Client: This site on cyclic pyranopterin monophosphate synthase, from the PVC group, combines an exposed strand edge with a greasy helix face bordered by charges. How can a minibinder satisfy backbone hydrogen bonds, hydrocarbon and charge together?

The target: MEFTHIDEKGRPTMVDVGDKQTTTRVAVARATLDLPPEVAERLVEGDITTAKGSVFSTAILAGIQAAKKTPQLIPLCHVVPLDDVSVEVTPGEDGRELVVICRAKAEHKTGVEMEALTGATVAALTIYDMTKALSRDVVVREIRLMEKSGGKNDFRRED

The starting binder: GLSLTLSPKSYLKLAKDMVDDSIKKGGEYVEEVDPEAKEEYEEAKEKLKEMYEEFKEDYEKSQ

This is the structural model for those sequences.
């Protein structure tokens, strides 16, 4: 039997999860940004500061909020009360790349992949927004699910 | 890297400290580097305060 997000008349619908067991669900998402030189050179002691404040701190807070608001942003996602969510921003070796990691955890019948992806995405967009006055050439290169567990098809990516 | 985790008991204090530090650093940047960005800073400061208040409300509802 198949579940879809589309009903018999082609309309969107939520997946029925009533028979699934509550388990510990974890997901990890990554967003990777390319920084042009004029942004990369502003990285000092692990953060970038602008007139809008600390870029990394603001992005971290925004990502956490967004992960918690995922059902408001991704219409067909189930509401999942999160036990944990974390966001980390790490510069690459030469400061020309930023890596954003969002990890979400809940005890629930559905996974938290969308929460992790939403958190990483909004943190990345916040970095873009706060640095766009320095350059319009900041690129959110990739947003990717890196790990999920607690469901039937667990996995972890190495890269 | 810099990170914050929602679940620790002290996360509200850590979030407040991060917001306060960001506001301080933005103000120093405007004063020392780019005075023309004062209006942008004032707007960002108000939005950061609103962000913290939302964190606080969400945290208190989950208690």

Consultant: All structures and binding effects here come from computation, not experiment. Initially, the binder's strand pairs with target V85, V87 and V89, while its two helices cover the target's helix and neighboring loop. Each step mutates the template, meaning the best design so far.

Client: Binder L2 rests on target F56, S57 and I60. How does L2V stack up against the template?

Consultant: Roughly level in predicted binding, so the template stays. Valine loses target S57 but keeps F56, I60 and the backbone bond to V89, which apparently suffices.

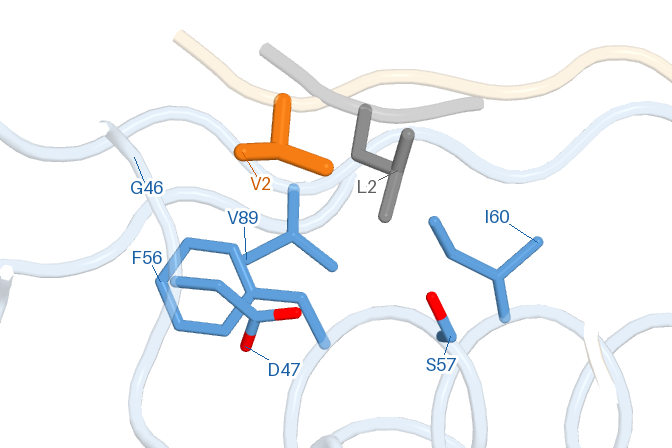
L2V near target F56, S57, I60 and V89, with the old side chain gray, the new orange and target residues blue. The close-ups each come from a single predicted structure, whose polar contacts are dashed; the text counts only contacts that most of the models share.

Client: Binder K25 grazes target T49. Would you expect K25L to help engagement?

Consultant: No, it is predicted to hinder it severely, and no reliable pose emerges. Perhaps this position needs a charged or polar residue; that faint contact explains little.

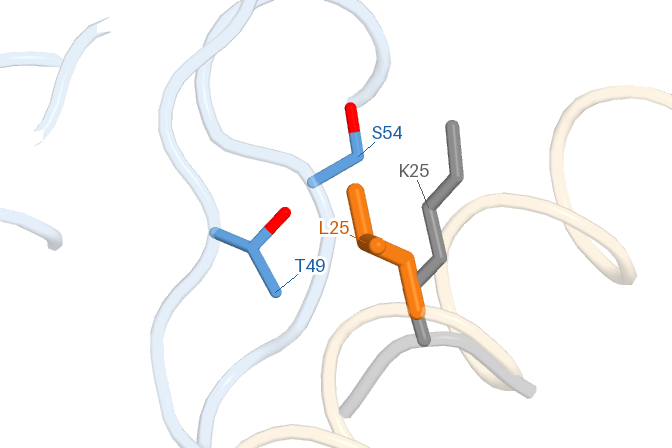
K25L overlaid on the template's pose, near target T49 and S54.

Client: Binder F55 lies against target L61, I64 and Q65. Up, down or flat for F55L?

Consultant: Up, by prediction, making it the new template. Leucine keeps target L61 and Q65 but gives up I64. A smaller hydrophobic side chain may settle more easily against this helix.

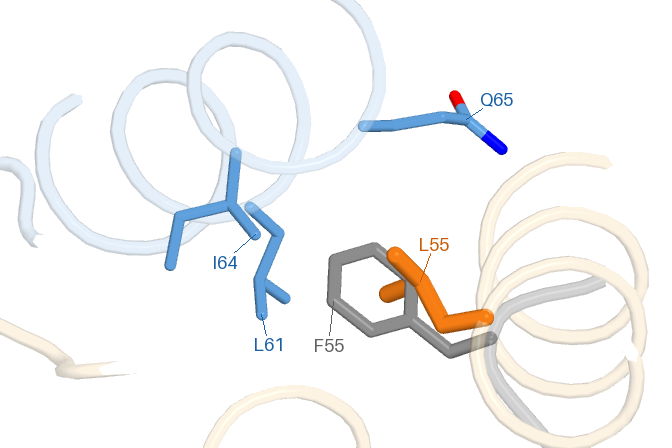
F55L with target L61, I64 and Q65.

Client: Binder Y29 covers target T49, T50 and A51, and binder M51 meets target L61. How does Y29S+M51Q compare?

Consultant: Far behind in the predictions, with no dependable pose. Removing a ring and making a greasy contact polar could each hurt; their effects cannot be separated.

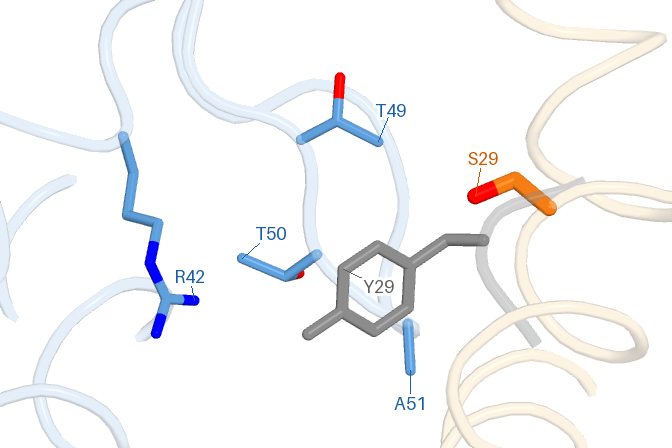
Y29S overlaid on the template's pose, near target R42, T49, T50 and A51.

Client: Binder S62 just reaches target K68. Should S62L help?

Consultant: No, predicted binding is much poorer. Leucine only brushes target K68 and L82, while binder L6 loses target I64. It may add exposed hydrocarbon without finding a pocket.

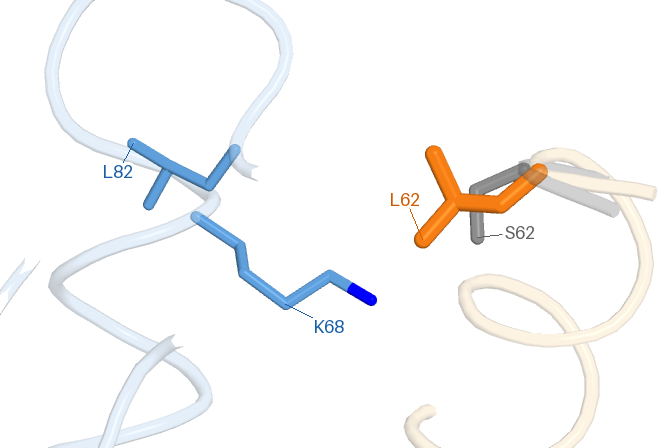
S62L beside target K68 and L82.

Client: Binder D20 has no stable target contact. Which way does D20E move binding?

Consultant: The prediction is flat, so the template stands. Glutamate makes no lasting contact either, and keeping the charge away from the interface plausibly changes little.

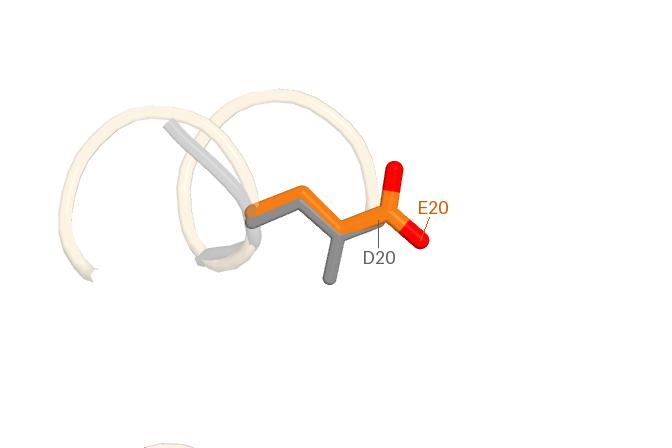
D20E, with no target residue close enough to draw.

Client: Binder A15 skims target L61. Where does A15S stand against the template?

Consultant: Far behind, as modelled. Serine still skims target L61, and binder K25 gains a salt bridge to target D47, but binder S7 loses target D84. A hydroxyl may be unwelcome in these greasy surroundings.

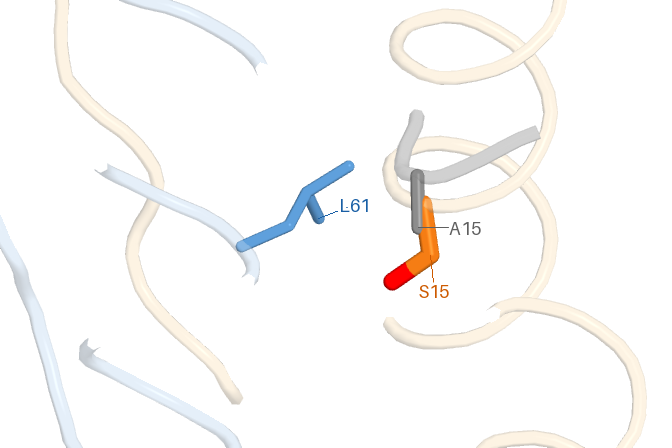
A15S beside target L61.

Client: Binder Y11 lightly touches target I64. Would you expect Y11V to help?

Consultant: No, it should hinder engagement badly. Valine makes no steady contact, and binder L6 and S7 lose packing on target V85 and D84. The ring may brace that binder loop.

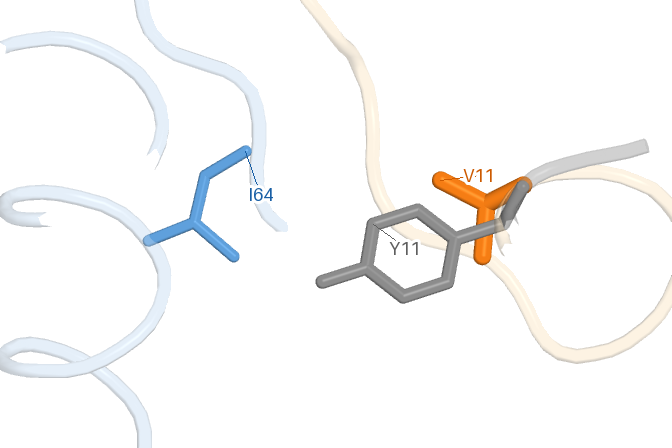
Y11V near target I64.

Client: Binder A37 makes glancing contact with target A51. Up, down or flat for A37V?

Consultant: Down, the predictions say. Valine and binder Y41 now press on target A51, but binder V30 loses it. The added bulk seems to displace an existing fit.

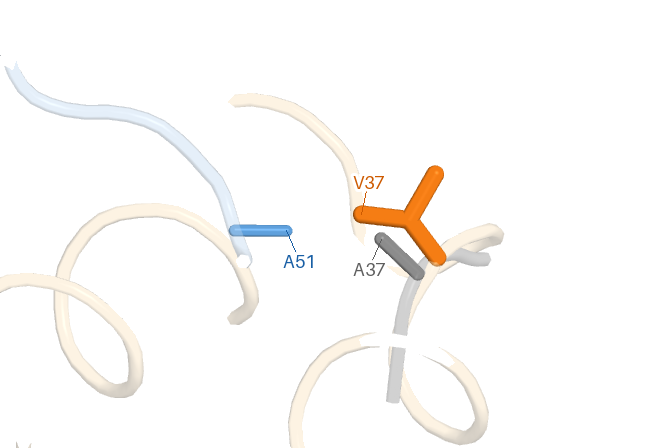
A37V beside target A51.

Client: Binder S3 sits against target E88. How does S3T stack up?

Consultant: Behind in predicted binding. Threonine keeps that contact and generally suits strands, so the contacts leave this unexplained.

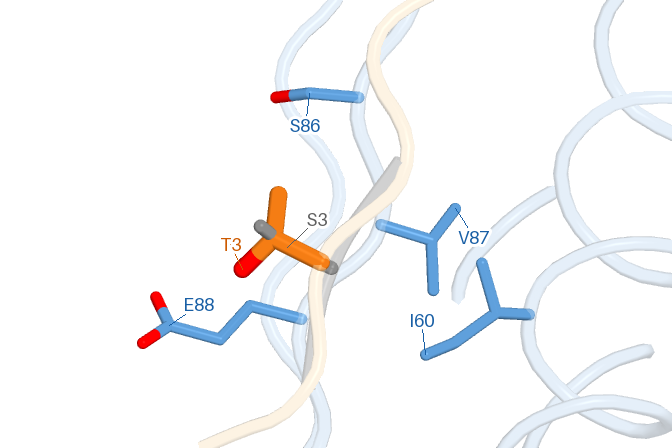
S3T near target I60, S86, V87 and E88.

Client: Binder V33 makes no lasting target contact. Should V33N help engagement?

Consultant: Yes, it should, and it becomes the template. Asparagine stays off the target too, but binder Y29 regains a hydrogen bond to target R42, and binder L6 bonds to target D84. Any benefit is probably indirect; the R42 bond also appears in poorer variants.

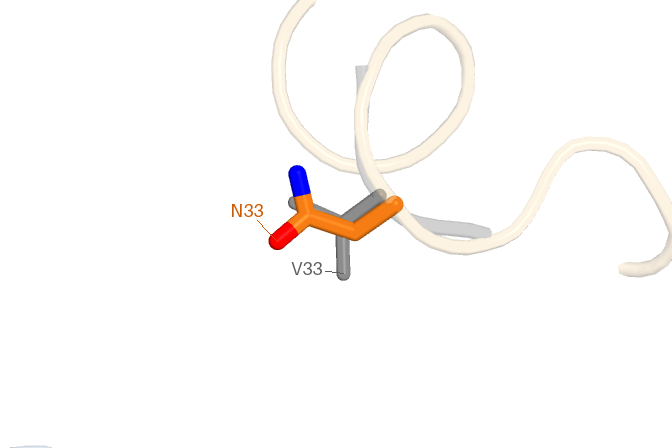
V33N, with no target residue within drawing range.

Client: Binder Y11 now packs against target I64. Which way does Y11A go?

Consultant: Sharply down in the model. Alanine loses that contact, and binder L6 loses its D84 bond and V85 packing on the target. As with valine, a small residue seems unable to support the loop.

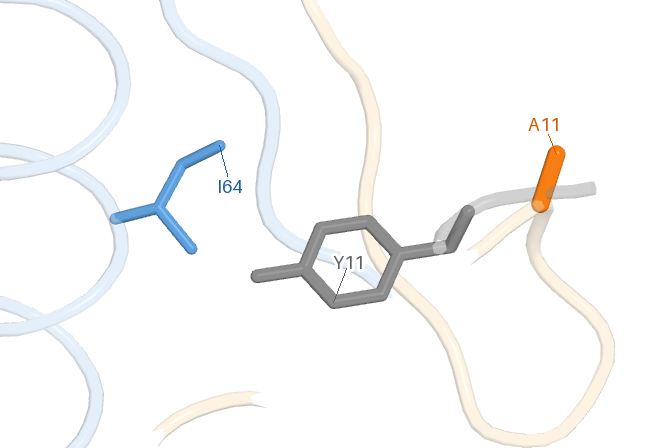
Y11A near target I64.

Client: Binder T5 rests on target S86, and binder Y11 on target I64. How does T5L+Y11W compare?

Consultant: It is predicted to fall behind. Tryptophan keeps target I64, but the new leucine meets target D84, and binder L2 loses target F56, S57 and V89. The strand seems to shift, though either mutation could be responsible.

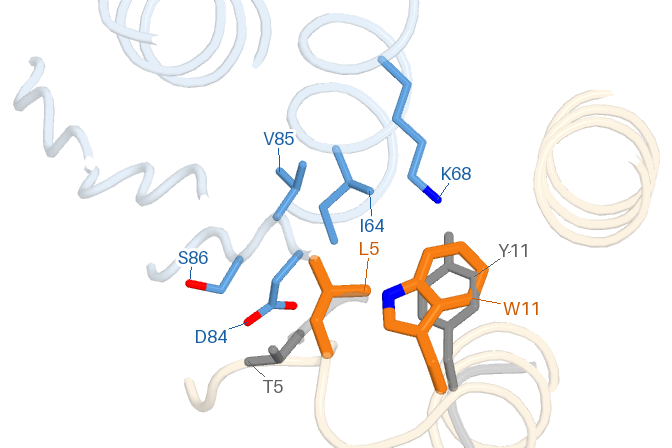
T5L+Y11W near target I64, D84, V85 and S86.

Client: Binder V19 grazes target L61, while binder L55 contacts target L61 and Q65. Would V19T+L55K help?

Consultant: No, it should hinder engagement greatly, and no trustworthy pose appears. Both add polarity near target L61, a plausible cost that cannot be pinned on either alone.

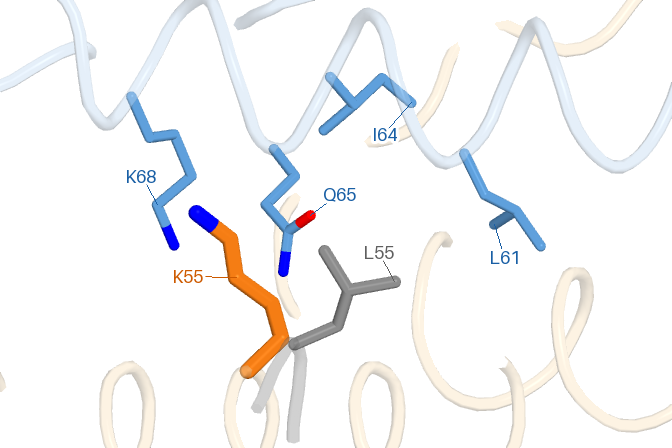
L55K overlaid on the template's pose, near target L61, I64, Q65 and K68.

Client: Binder K25 still brushes target T49. Up, down or flat for K25L on this template?

Consultant: Far down in the prediction, again without a reliable pose. The repeat suggests lysine matters more than its slight contact implies.

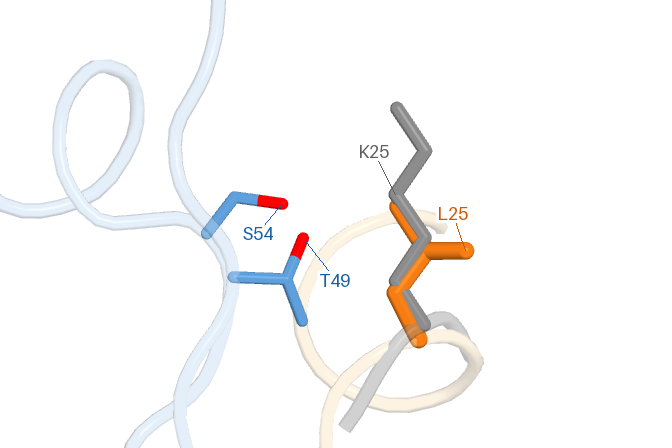
K25L near target T49 and S54.

Client: Binder L4 packs against target I64 and backbone-bonds to V87; binder T5 meets target S86. How does L4Q+T5I stack up?

Consultant: Far behind, by computation. Glutamine holds no steady contact, isoleucine meets target D84, and binder L2 loses its bond to target V89. Losing a hydrophobic anchor may unseat the strand, but both steps replacing T5 show a similar shift.

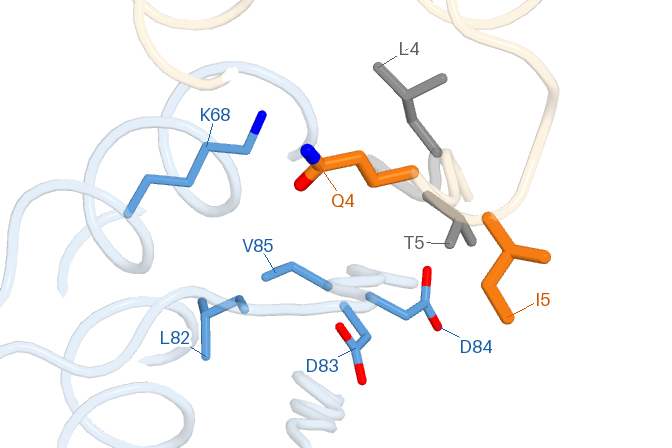
L4Q+T5I, with the template laid onto the new pose, near target K68, D84 and V85.

Client: Binder S3 touches target E88. Binder E54 hydrogen-bonds to target Q65 and forms a salt bridge with K69. Should S3K+E54W help?

Consultant: Yes, a large gain is predicted, and this becomes the template. Tryptophan lies across target Q65, K68 and K69, probably against their hydrocarbon segments, and binder D58 forms a salt bridge with target K68. The new lysine packs on target E88, where opposite charge may help, though no salt bridge appears. Neither mutation can claim the gain alone.

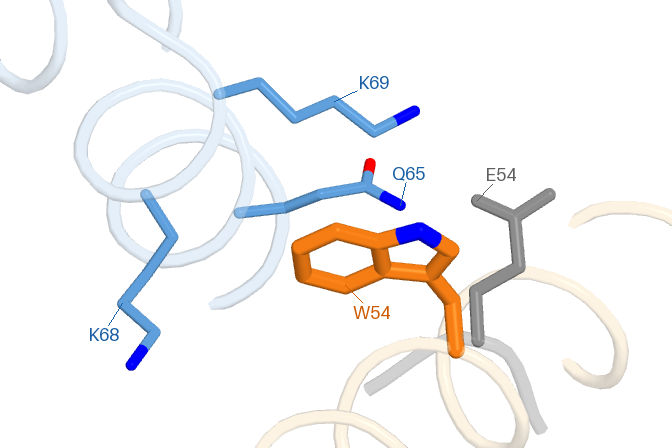
E54W with target Q65, K68 and K69.

Client: Binder L2 retains target F56, S57 and I60. Up, down or flat for L2Y?

Consultant: Steeply down, as predicted. Tyrosine keeps those contacts and adds target D47, while binder M51 loses target Q65. Since valine is tolerated, the large ring may fit awkwardly, though the contacts hardly explain the drop.

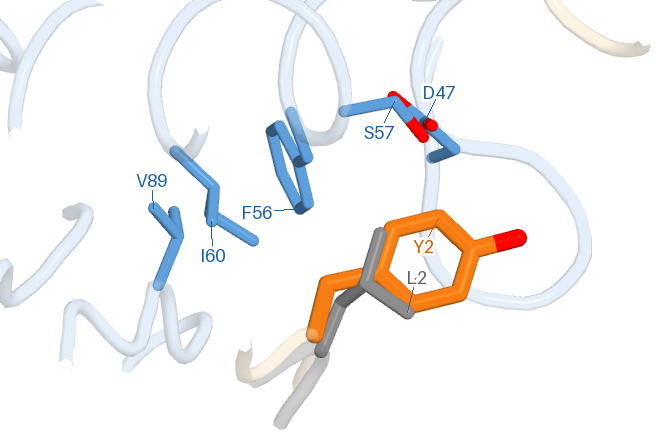
L2Y near target D47, F56, S57, I60 and V89.

Client: Which design comes out best?

Consultant: The one carrying S3K+V33N+E54W+F55L, predicted to bind far better than the start, with a confidently modelled interface.

Its sequence: GLKLTLSPKSYLKLAKDMVDDSIKKGGEYVEENDPEAKEEYEEAKEKLKEMYEWLKEDYEKSQ

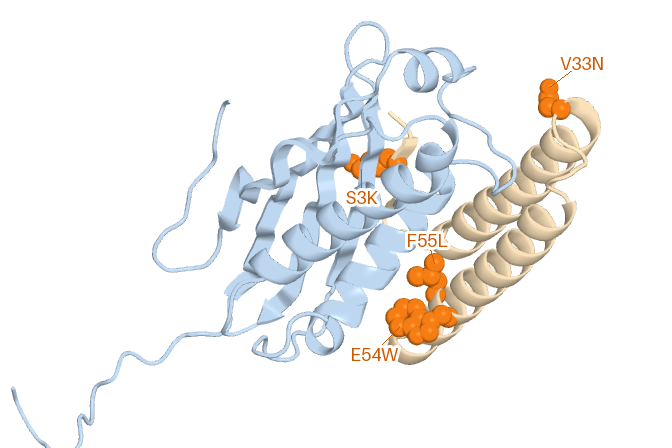
The final complex, target pale blue and binder pale orange, with side chains changed from the start as orange spheres.

Client: So what does this target want?

Consultant: The predictions favor a binder strand paired with target V85, V87 and V89, with leucine or valine at binder position 2 and with L4, T5 and L6 retained. Over target I60, L61 and I64, they favor a hydrophobic surface that includes binder L4, M18, M51 and L55, with A15 small and nonpolar and Y11 keeping its ring.

Around that core, they favor binder Y29 on the target's T49 to A51 loop, D58 facing target K68, and W54 over target Q65, K68 and K69 together with K3 beside target E88. Binder K25 and N33 are favored despite little direct contact.

They argue against added polarity near target L61, shrinking binder Y11, leucine at binder positions 25 or 62, and extra bulk at 2 or 37. Touching more of the target does not by itself improve predicted binding.